Side-chain replacements in a minibinder against a DUF1611 domain-containing protein

The starting design is a 94-residue minibinder that lays its first and fourth helices against a helical surface of a DUF1611 domain-containing protein from Calditrichota. All structures and binding effects described here, however plausible, are computed and not measured.

Target sequence: MKRRIIIHTDTPLKKVNSKIECELIRYLNSEIIGIIDTGNAGKTVEEVLGFGGEIPIASSLDEFLTQKPNYLLIGASSFKGTFPMEWYPMIIKALQMRVHILNGLHQPLSSLAEFDLLAKKYKANIVDLRERGDKPVKYRNLTKNIQAKKVLMAGSNENSGELSTTLELIDMIHKKGISADWIPTGLSSRLIKGKGFIAESLIGDLISGYIESDLIERDQKFEYLFVEGQGSVNDPIKAGTMMGILHGTKPDAVILCHKVSKANDLKGITDAHENYNQLLKQINCAPIIGLSLNTALLSQTEAEEIVQSAANQMNIPVVDPLRTDLSGLLDAVKSIEKL

Starting design: MINILTAVAAILGGAGKATGWMSPEDLKHLDKIYKKLKAALDDEEKKKALEKQRKDFIKQLEKYMKAAEKKAKKEGDKAFQKLYKAVKELLKEA

In silico complex, binder last:
């Protein structure tokens, strides 16, 4: 019932390089009971990241077995193209102890017969998170009939904070008694929501149809639907995925997410906003109604200053979803008009 | 019998990436063992016959493992050494 998850990191856990792990530690905190990370063994997550609490970090799965984990997450942030042989002992041990595997690699473990057979023997489950089990969903151009107001969180750059913006905003909306739901589109968000698809793992032609289907399924139940963006239309690696999400959503409003690289970079922020807004105009997409800044590289004071400076200059709400008040952004969301 | 099949498959998968730990002849012999065990999983009579040969399969697998583990130790391949330790533990339950 309740998950007790151990996260295996392929590289040492770091605030700036462990996006998925940080998202899970922040938004799935009560279900994460340990981290396997030899580089930080003996520390807590709080000591390494500055948040997340007293979750222990150790060098092996064995050190957590007395805490009765039921899931091991592997390959969440791995760049490896093939399944690493050095992970075999850990996976074999997990399956022997009936610790279920959550596999974030692009290569499914089901392609390795030894793990399927071992899982059967010990009655453990292997979940290949990037695999689809359902038949393809084609785009039907039905989003115009959706009554819910649709808000897209779109990134201007890498690690811009689409998920954090979505989750902090939906938490605030729910606390005010307003009906809203959100559409997960990534690995960490699928685990946090407990369901969904990973947009980058779909054939590109299918992305818009899957987004549309998820919106239709939730329509009439919620006043607002938030869609998590993935990457940016400016990113040559992820632009195709983001365009599929954008067209599948046909949002009534866009919240632009942007990672601030250095203190006092107001020009970087205003340029990102102007450039993205021009793109949205070219495709007749709804306007940007607010800006959400990822200021993780800045001090608290620097973050507050740049958020305020951008807000003063741009005449739309500007927030940091983890560090500043979101009420102005929520007000903008509540002012959206269906077209 | 599933433990033995899994052990052979793990070695074949691992050895496919690690050059030089096992001879081509040893890999061919392991592949033959794999195919026999896999074919027996869906055939109860073959499964019973291979249960009588269980100790022989384990001994053959241990022979190949000792030579490959020795080379991996000599050349400092800790990942391959850890794989073979896990396979040994798996085989204790066979």
């Amino acid at each position: 019932m309740k998950r007790r998850i151990i996260i295996h990191t392929d590289t040492p856990l770091k605030k700036v390089n462990s996006k998925i792990e940080c998202e899970l530690i922040r938004y799935l905190n009560s279900e994460i009971i340990g981290i396997i990370d030899t580089g930080n063994a003996g520390k807590t997550v709080e000591e390494v990241l500055g948040f997340g609490g007293e979750i222990p970090i150790a060098s092996s799965l064995d050190e957590f077995l007395t805490q009765k984990p039921n899931y091991l997450l592997i390959g969440a942030s791995s760049f490896k193209g093939t399944f690493p042989m050095e992970w075999y002992p850990m996976i074999i041990k997990a399956l022997q102890m009936r610790v279920h595997i959550l596999n974030g690699l692009h290569q499914p473990l089901s392609s390795l017969a030894e793990f399927d057979l071992l899982a059967k023997k010990y009655k453990a489950n292997i979940v290949d998170l990037r695999e689809r089990g359902d038949k393809p969903v084609k785009y039907r151009n039905l989003t115009k009939n959706i009554q819910a107001k649709k808000v897209l969180m779109a990134g201007s750059n890498e690690n811009s904070g689409e998920l954090s913006t979505t989750l902090e905003l939906i938490d605030m909306i729910h606390k005010k008694g307003i009906s809203a739901d959100w559409i997960p589109t990534g690995l960490s968000s699928r685990l946090i929501k407990g369901k969904g698809f990973i947009a980058e793992s779909l054939i590109g032609d299918l992305i818009s149809g899957y987004i549309e289907s998820d919106l239709i399924e939730r329509d009439q139940k919620f006043e607002y639907l938030f869609v998590e963006g993935q990457g940016s239309v400016n990113d040559p690696i992820k632009a195709g995925t983001m365009m599929g999400i954008l067209h599948g959503t046909k949002p009534d409003a866009v919240i632009l997410c942007h990672k601030v690289s250095k203190a006092n970079d107001l020009k970087g922020i205003t340029d990102a906003h102007e450039n993205y807004n021009q793109l949205l105009k070219q495709i007749n997409c709804a306007p940007i109604i607010g800006l959400s800044l990822n200021t993780a590289l800045l001090s608290q004071t620097e973050a507050e200053e740049i958020v305020q400076s951008a807000a003063n200059q741009m005449n739309i709400p500007v927030v940091d979803p983890l560090r500043t008040d979101l009420s102005g952004l929520l007000d903008a969301v509540k002012s959206i008009e269906k077209l | 019998m599933i433990n033995i099949l899994t052990a052979v498959a793990a070695i074949l998968g691992g050895a496919g990436k690690a050059t030089g730990w096992m001879s081509p002849e040893d890999l061919k012999h392991l592949d033959k063992i794999y195919k026999k065990l896999k074919a027996a999983l869906d055939d109860e009579e073959k499964k019973k016959a291979l249960e009588k040969q269980r100790k022989d399969f384990i001994k053959q697998l241990e022979k190949y493992m000792k030579a490959a583990e020795k080379k991996a130790k000599k050349e400092g391949d800790k990942a391959f050494q850890k794989l073979y330790k896990a396979v040994k533990e798996l085989l204790k339950e066979a």

In binder helix 1, Ile2 and Leu5 meet target Leu117, Thr6 and Ala9 meet Glu114, and Asn3 hydrogen-bonds to Lys121. Helix 4 covers target Met85, Tyr88 and Pro89, and its Glu93 hydrogen-bonds to target Tyr122.

The first variant, A9L, enlarges the alanine lying against target Glu114. Predicted binding is weaker than for the starting design. No reliable pose emerges, so crowding by the leucine is only a possible cause.

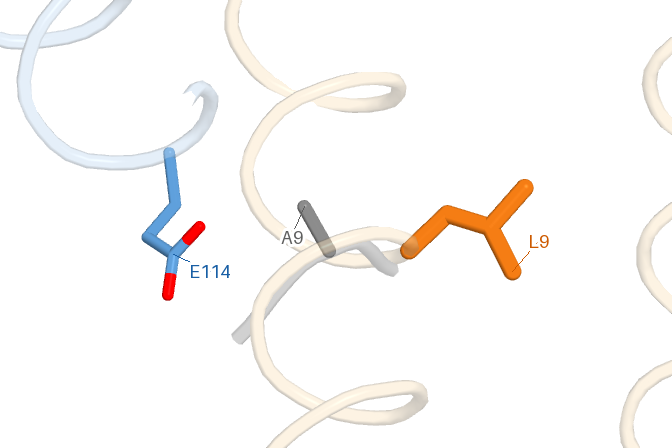
A9L beside target Glu114, with the old side chain in gray, the new one in orange and the target in blue. Each close-up shows one of several predicted models, with close polar atoms joined by dashes; some don't hold up in repeat predictions, and the text doesn't count them.

L5M/A10S alters two helix 1 residues that touch target Leu117 and Tyr88, respectively. The pair gives a predicted loss. The binder's placement is uncertain, and neither replacement can be singled out.

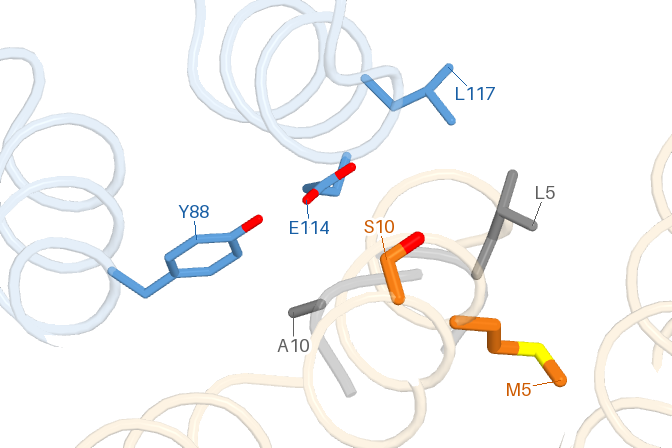
L5M/A10S laid onto the earlier pose, with target Tyr88, Glu114 and Leu117.

In helix 4, F80V trims the aromatic residue resting on target Met85. This variant is expected to be a weaker binder. Its contacts cannot be assigned, though valine's modest preference for helices may contribute.

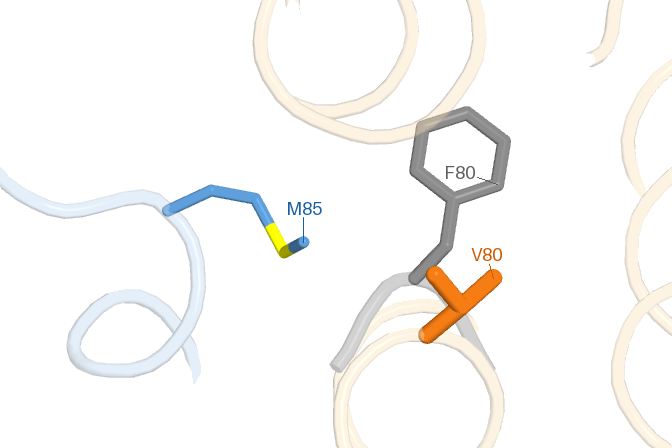
F80V next to target Met85.

A7V adds bulk at a helix 1 position with no consistent target contact. The result is a large predicted gain, and the variant becomes the current lead. Val7 sits against target Glu114, Leu117 and Leu118, and the binder shifts: its Ile4 reaches Lys121, Thr6 reaches Leu117 and Ile11 reaches Tyr88. The contacts of binder Ile2 and Ala9 and the Asn3 hydrogen bond are lost. The benefit probably comes from this broader nonpolar seating of the helix.

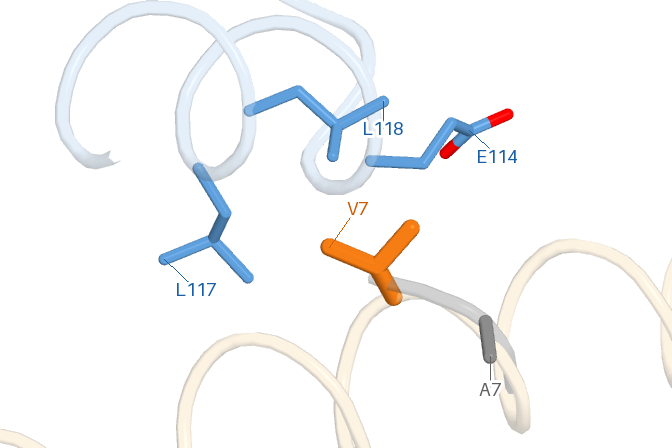
A7V with the old binder laid onto the new pose, near target Glu114, Leu117 and Leu118.

E93K reverses the charge of the residue hydrogen-bonded to target Tyr122. Predicted binding is much weaker than for the current lead, with no dependable pose. Lysine cannot accept a hydrogen bond from the tyrosine hydroxyl, and nearby target Lys121 may repel it.

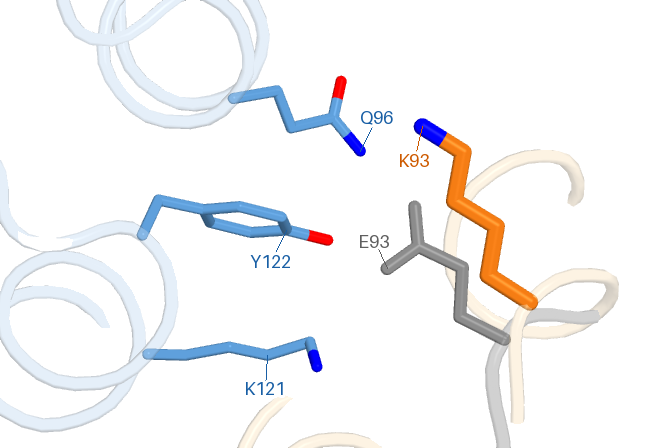
E93K among target Gln96, Lys121 and Tyr122.

I11A/L41N shortens the isoleucine on target Tyr88 and Glu114 and puts a polar residue in place of the helix 2 leucine on Leu117. A large predicted loss follows. The arrangement is unresolved, but both replacements remove nonpolar surface, and either could be responsible.

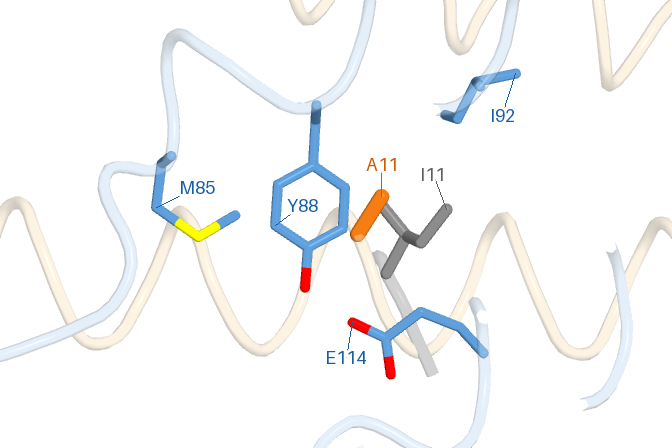
I11A with target Met85, Tyr88, Ile92 and Glu114.

I4L/A15L introduces leucines where Ile4 leans on target Lys121 and Ala15 grazes target Met85. The variant is expected to be a far weaker binder and cannot be placed reliably. Since leucine is also nonpolar, shape may matter at one or both sites.

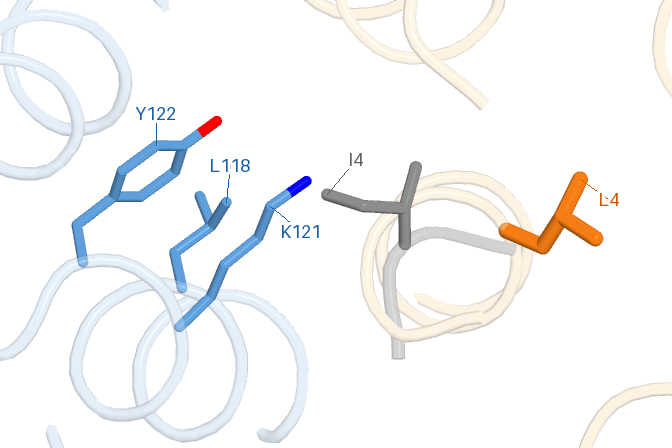
I4L near target Leu118, Lys121 and Tyr122.

I4F/V7N replaces the isoleucine on target Lys121 with an aromatic residue, and the valine on Glu114, Leu117 and Leu118 with an amide. Predicted binding is much weaker, and the pose is in doubt. An amide would plausibly suit the target leucines poorly, although the ring could also interfere.

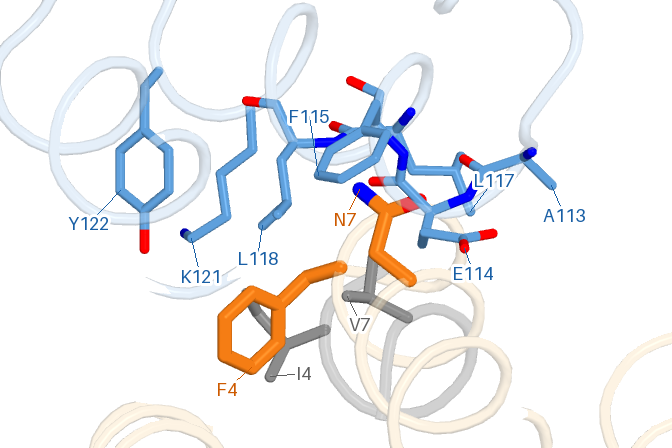
I4F/V7N laid onto the earlier pose, with target residues including Glu114, Leu117, Leu118 and Lys121.

K82L/L90F changes a lysine that skims target Pro89 and a leucine seated on target Ile92 and Leu118. The predicted loss is large. Phenylalanine may be too bulky for that seat, but with two replacements and no trustworthy pose this remains conjecture.

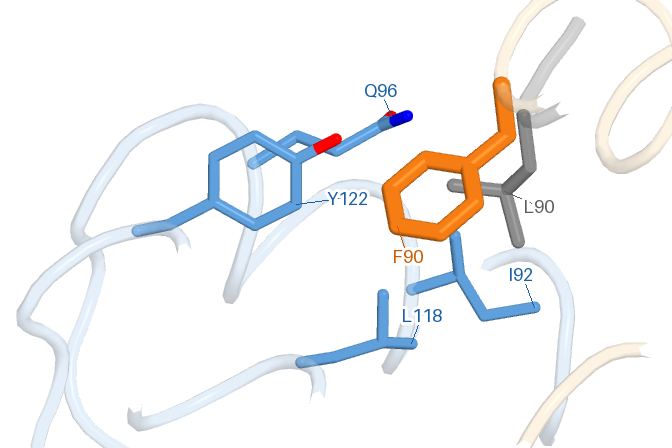
L90F laid onto the earlier pose, with target Ile92, Gln96, Leu118 and Tyr122.

T6I/F80Q replaces the threonine against target Leu117 and the phenylalanine against Met85. Predicted binding is stronger, and both replacements pass into the current lead. Ile6 keeps the Leu117 contact, while Gln80 only brushes Met85. Isoleucine probably matches the leucine better than a hydroxyl-bearing side chain does, though its effect is not isolated. A ring at binder position 80 appears dispensable in this setting.

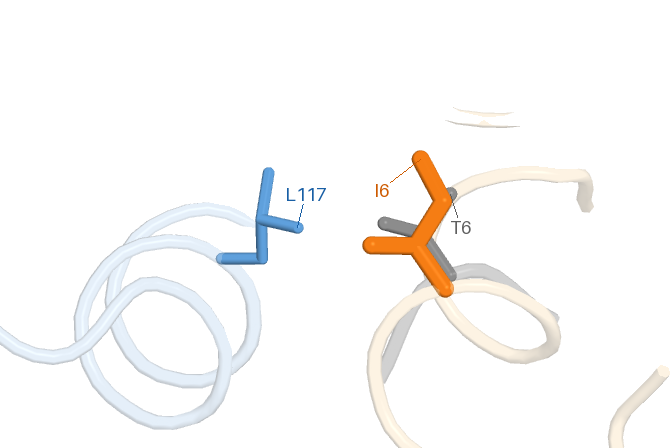
T6I beside target Leu117.

A79D/L83I alters an alanine in faint contact with target Glu86 and a leucine lying on Tyr88 and Pro89. This brings a predicted loss. Asp79 now meets Glu86, Ile83 keeps Pro89 but exchanges Tyr88 for Met85, and binder Asn3 touches Leu117. Either the neighboring negative charges or the lost tyrosine contact could explain the result.

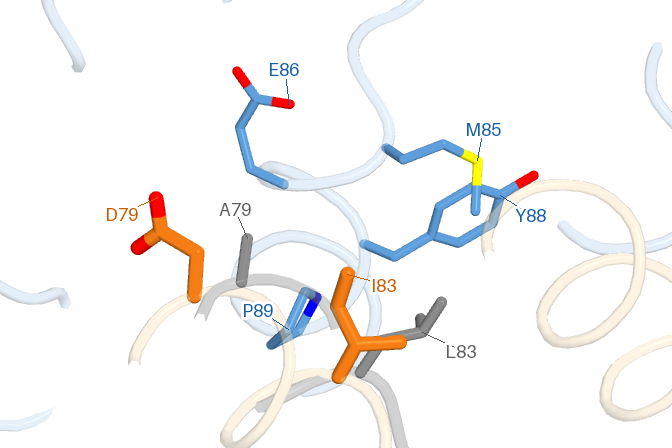
A79D/L83I with target Met85, Glu86, Tyr88 and Pro89.

A10I/K47L enlarges the alanine now on target Glu114 and replaces a helix 3 lysine with no lasting target contact. The variant is expected to be a stronger binder and becomes the current lead. Ile10 spans target Ala113 and Glu114, while binder Ala15 settles on Met85 and Leu41 leaves Leu117. Leu47 gains no steady contact, so added packing at position 10 is the likelier cause, though an indirect contribution is possible.

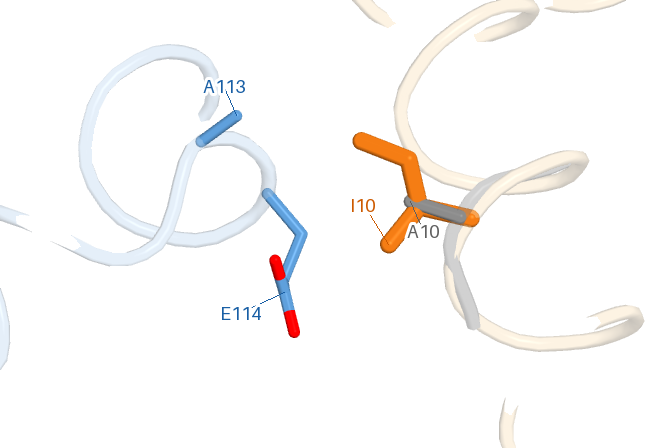
A10I against target Ala113 and Glu114.

A15G/E93Y removes the methyl group on target Met85 and the carboxylate bonded to Tyr122. Predicted binding is far weaker, and no clear pose is found. The result agrees with E93K in suggesting a need for glutamate, but glycine may also loosen helix 1.

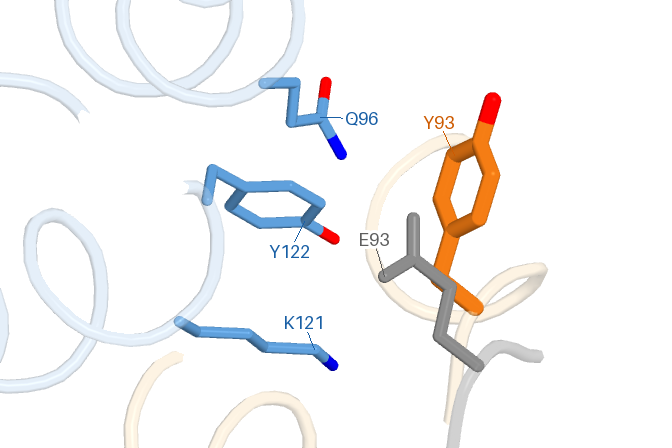
E93Y among target Gln96, Lys121 and Tyr122.

I10S/I11F replaces adjacent isoleucines, the first on target Ala113 and Glu114 and the second on Tyr88. The outcome is a large predicted loss. Ser10 gives up Ala113 but hydrogen-bonds to Glu114, and Phe11 reaches target Tyr88, Ile92, Glu114, Phe115 and Leu118. These wider contacts do not explain the loss; reduced burial at position 10 or strain around the ring might.

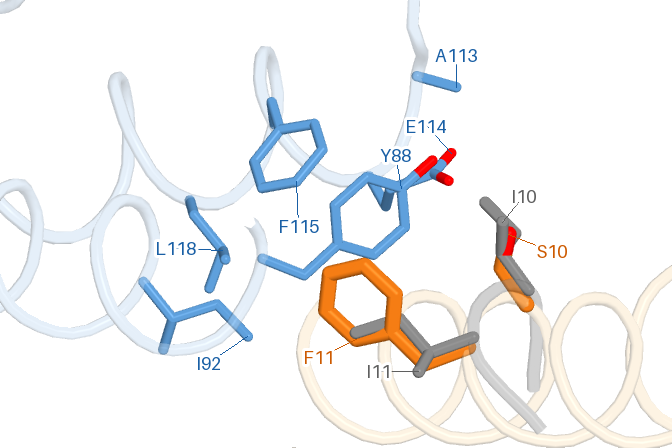
I10S/I11F with target Tyr88, Ile92, Ala113, Glu114, Phe115 and Leu118.

V7A/K46A restores alanine where valine meets target Glu114, Leu117 and Leu118, and shortens a helix 3 lysine lacking steady contact. Predicted binding is essentially unchanged, and the current lead is kept. Ala7 still touches Glu114 and Leu118, binder Asn3 bonds to the Leu117 backbone, and binder Leu90 gains Gln96 and Tyr122. Valine may matter less once Ile6 and Ile10 help seat the helix.

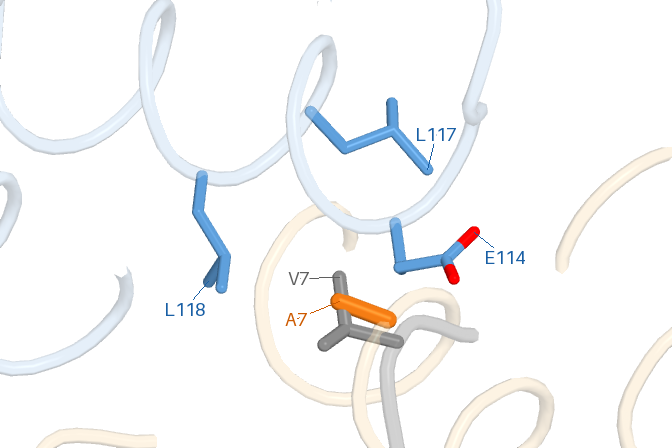
V7A facing target Glu114, Leu117 and Leu118.

A15F/A86M enlarges the alanines on target Met85 and Pro89. The variant is expected to be a weaker binder. Phe15 adds target Tyr88, Met86 adds target Ile92 and Lys93, and binder Gln80 closes on Met85. The contacts offer no clear cause, although one or both sites may suit a small residue that allows close approach.

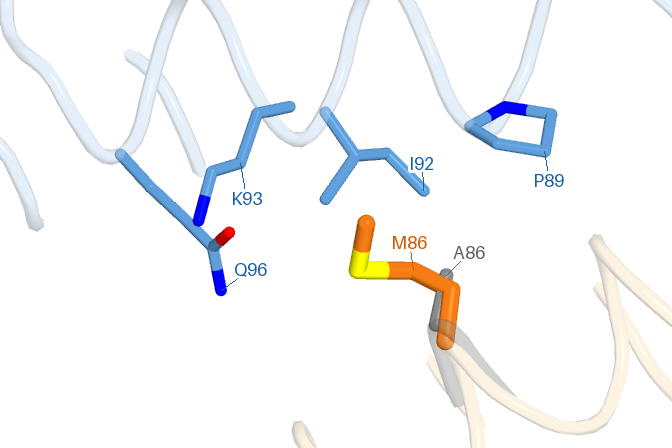
A86M near target Pro89, Ile92, Lys93 and Gln96.

The best design overall carries T6I/A7V/A10I/K47L/F80Q. Its interface is modelled with confidence, and it is expected to be a much stronger binder than the starting design.

Final design: MINILIVVAIILGGAGKATGWMSPEDLKHLDKIYKKLKAALDDEEKLKALEKQRKDFIKQLEKYMKAAEKKAKKEGDKAQQKLYKAVKELLKEA

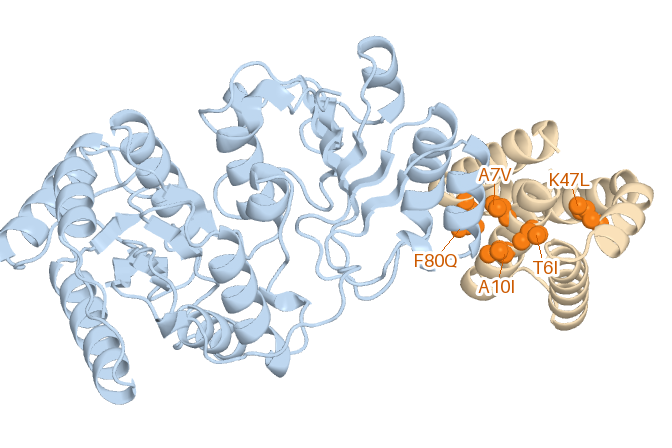
The final complex, with the target in pale blue, the binder in pale orange and side chains that differ from the start as orange spheres.

For this target, the predictions favor a row of branched aliphatic side chains on binder helix 1: Ile4 on target Lys121, Ile6 on Leu117, Val7 on Glu114, Leu117 and Leu118, Ile10 on Ala113 and Glu114, and Ile11 on Tyr88. Alanine appears adequate at position 7 once the rest of the row is present. On helix 4, they favor Leu83 on target Tyr88, Leu90 on Ile92 and Glu93 as a hydrogen-bond acceptor for Tyr122. Binder Ala15 and Ala86 remain small against target Met85 and Pro89.

The predictions disfavor lysine at binder position 93 and, in the starting design, leucine at 9 or valine at 80. Paired replacements argue more tentatively against polar residues at 7 and 10, an acid facing target Glu86, and aromatic rings at 4, 11, 15 and 90. Side chains that fit the surface closely appear to be preferred over those that simply touch more of it.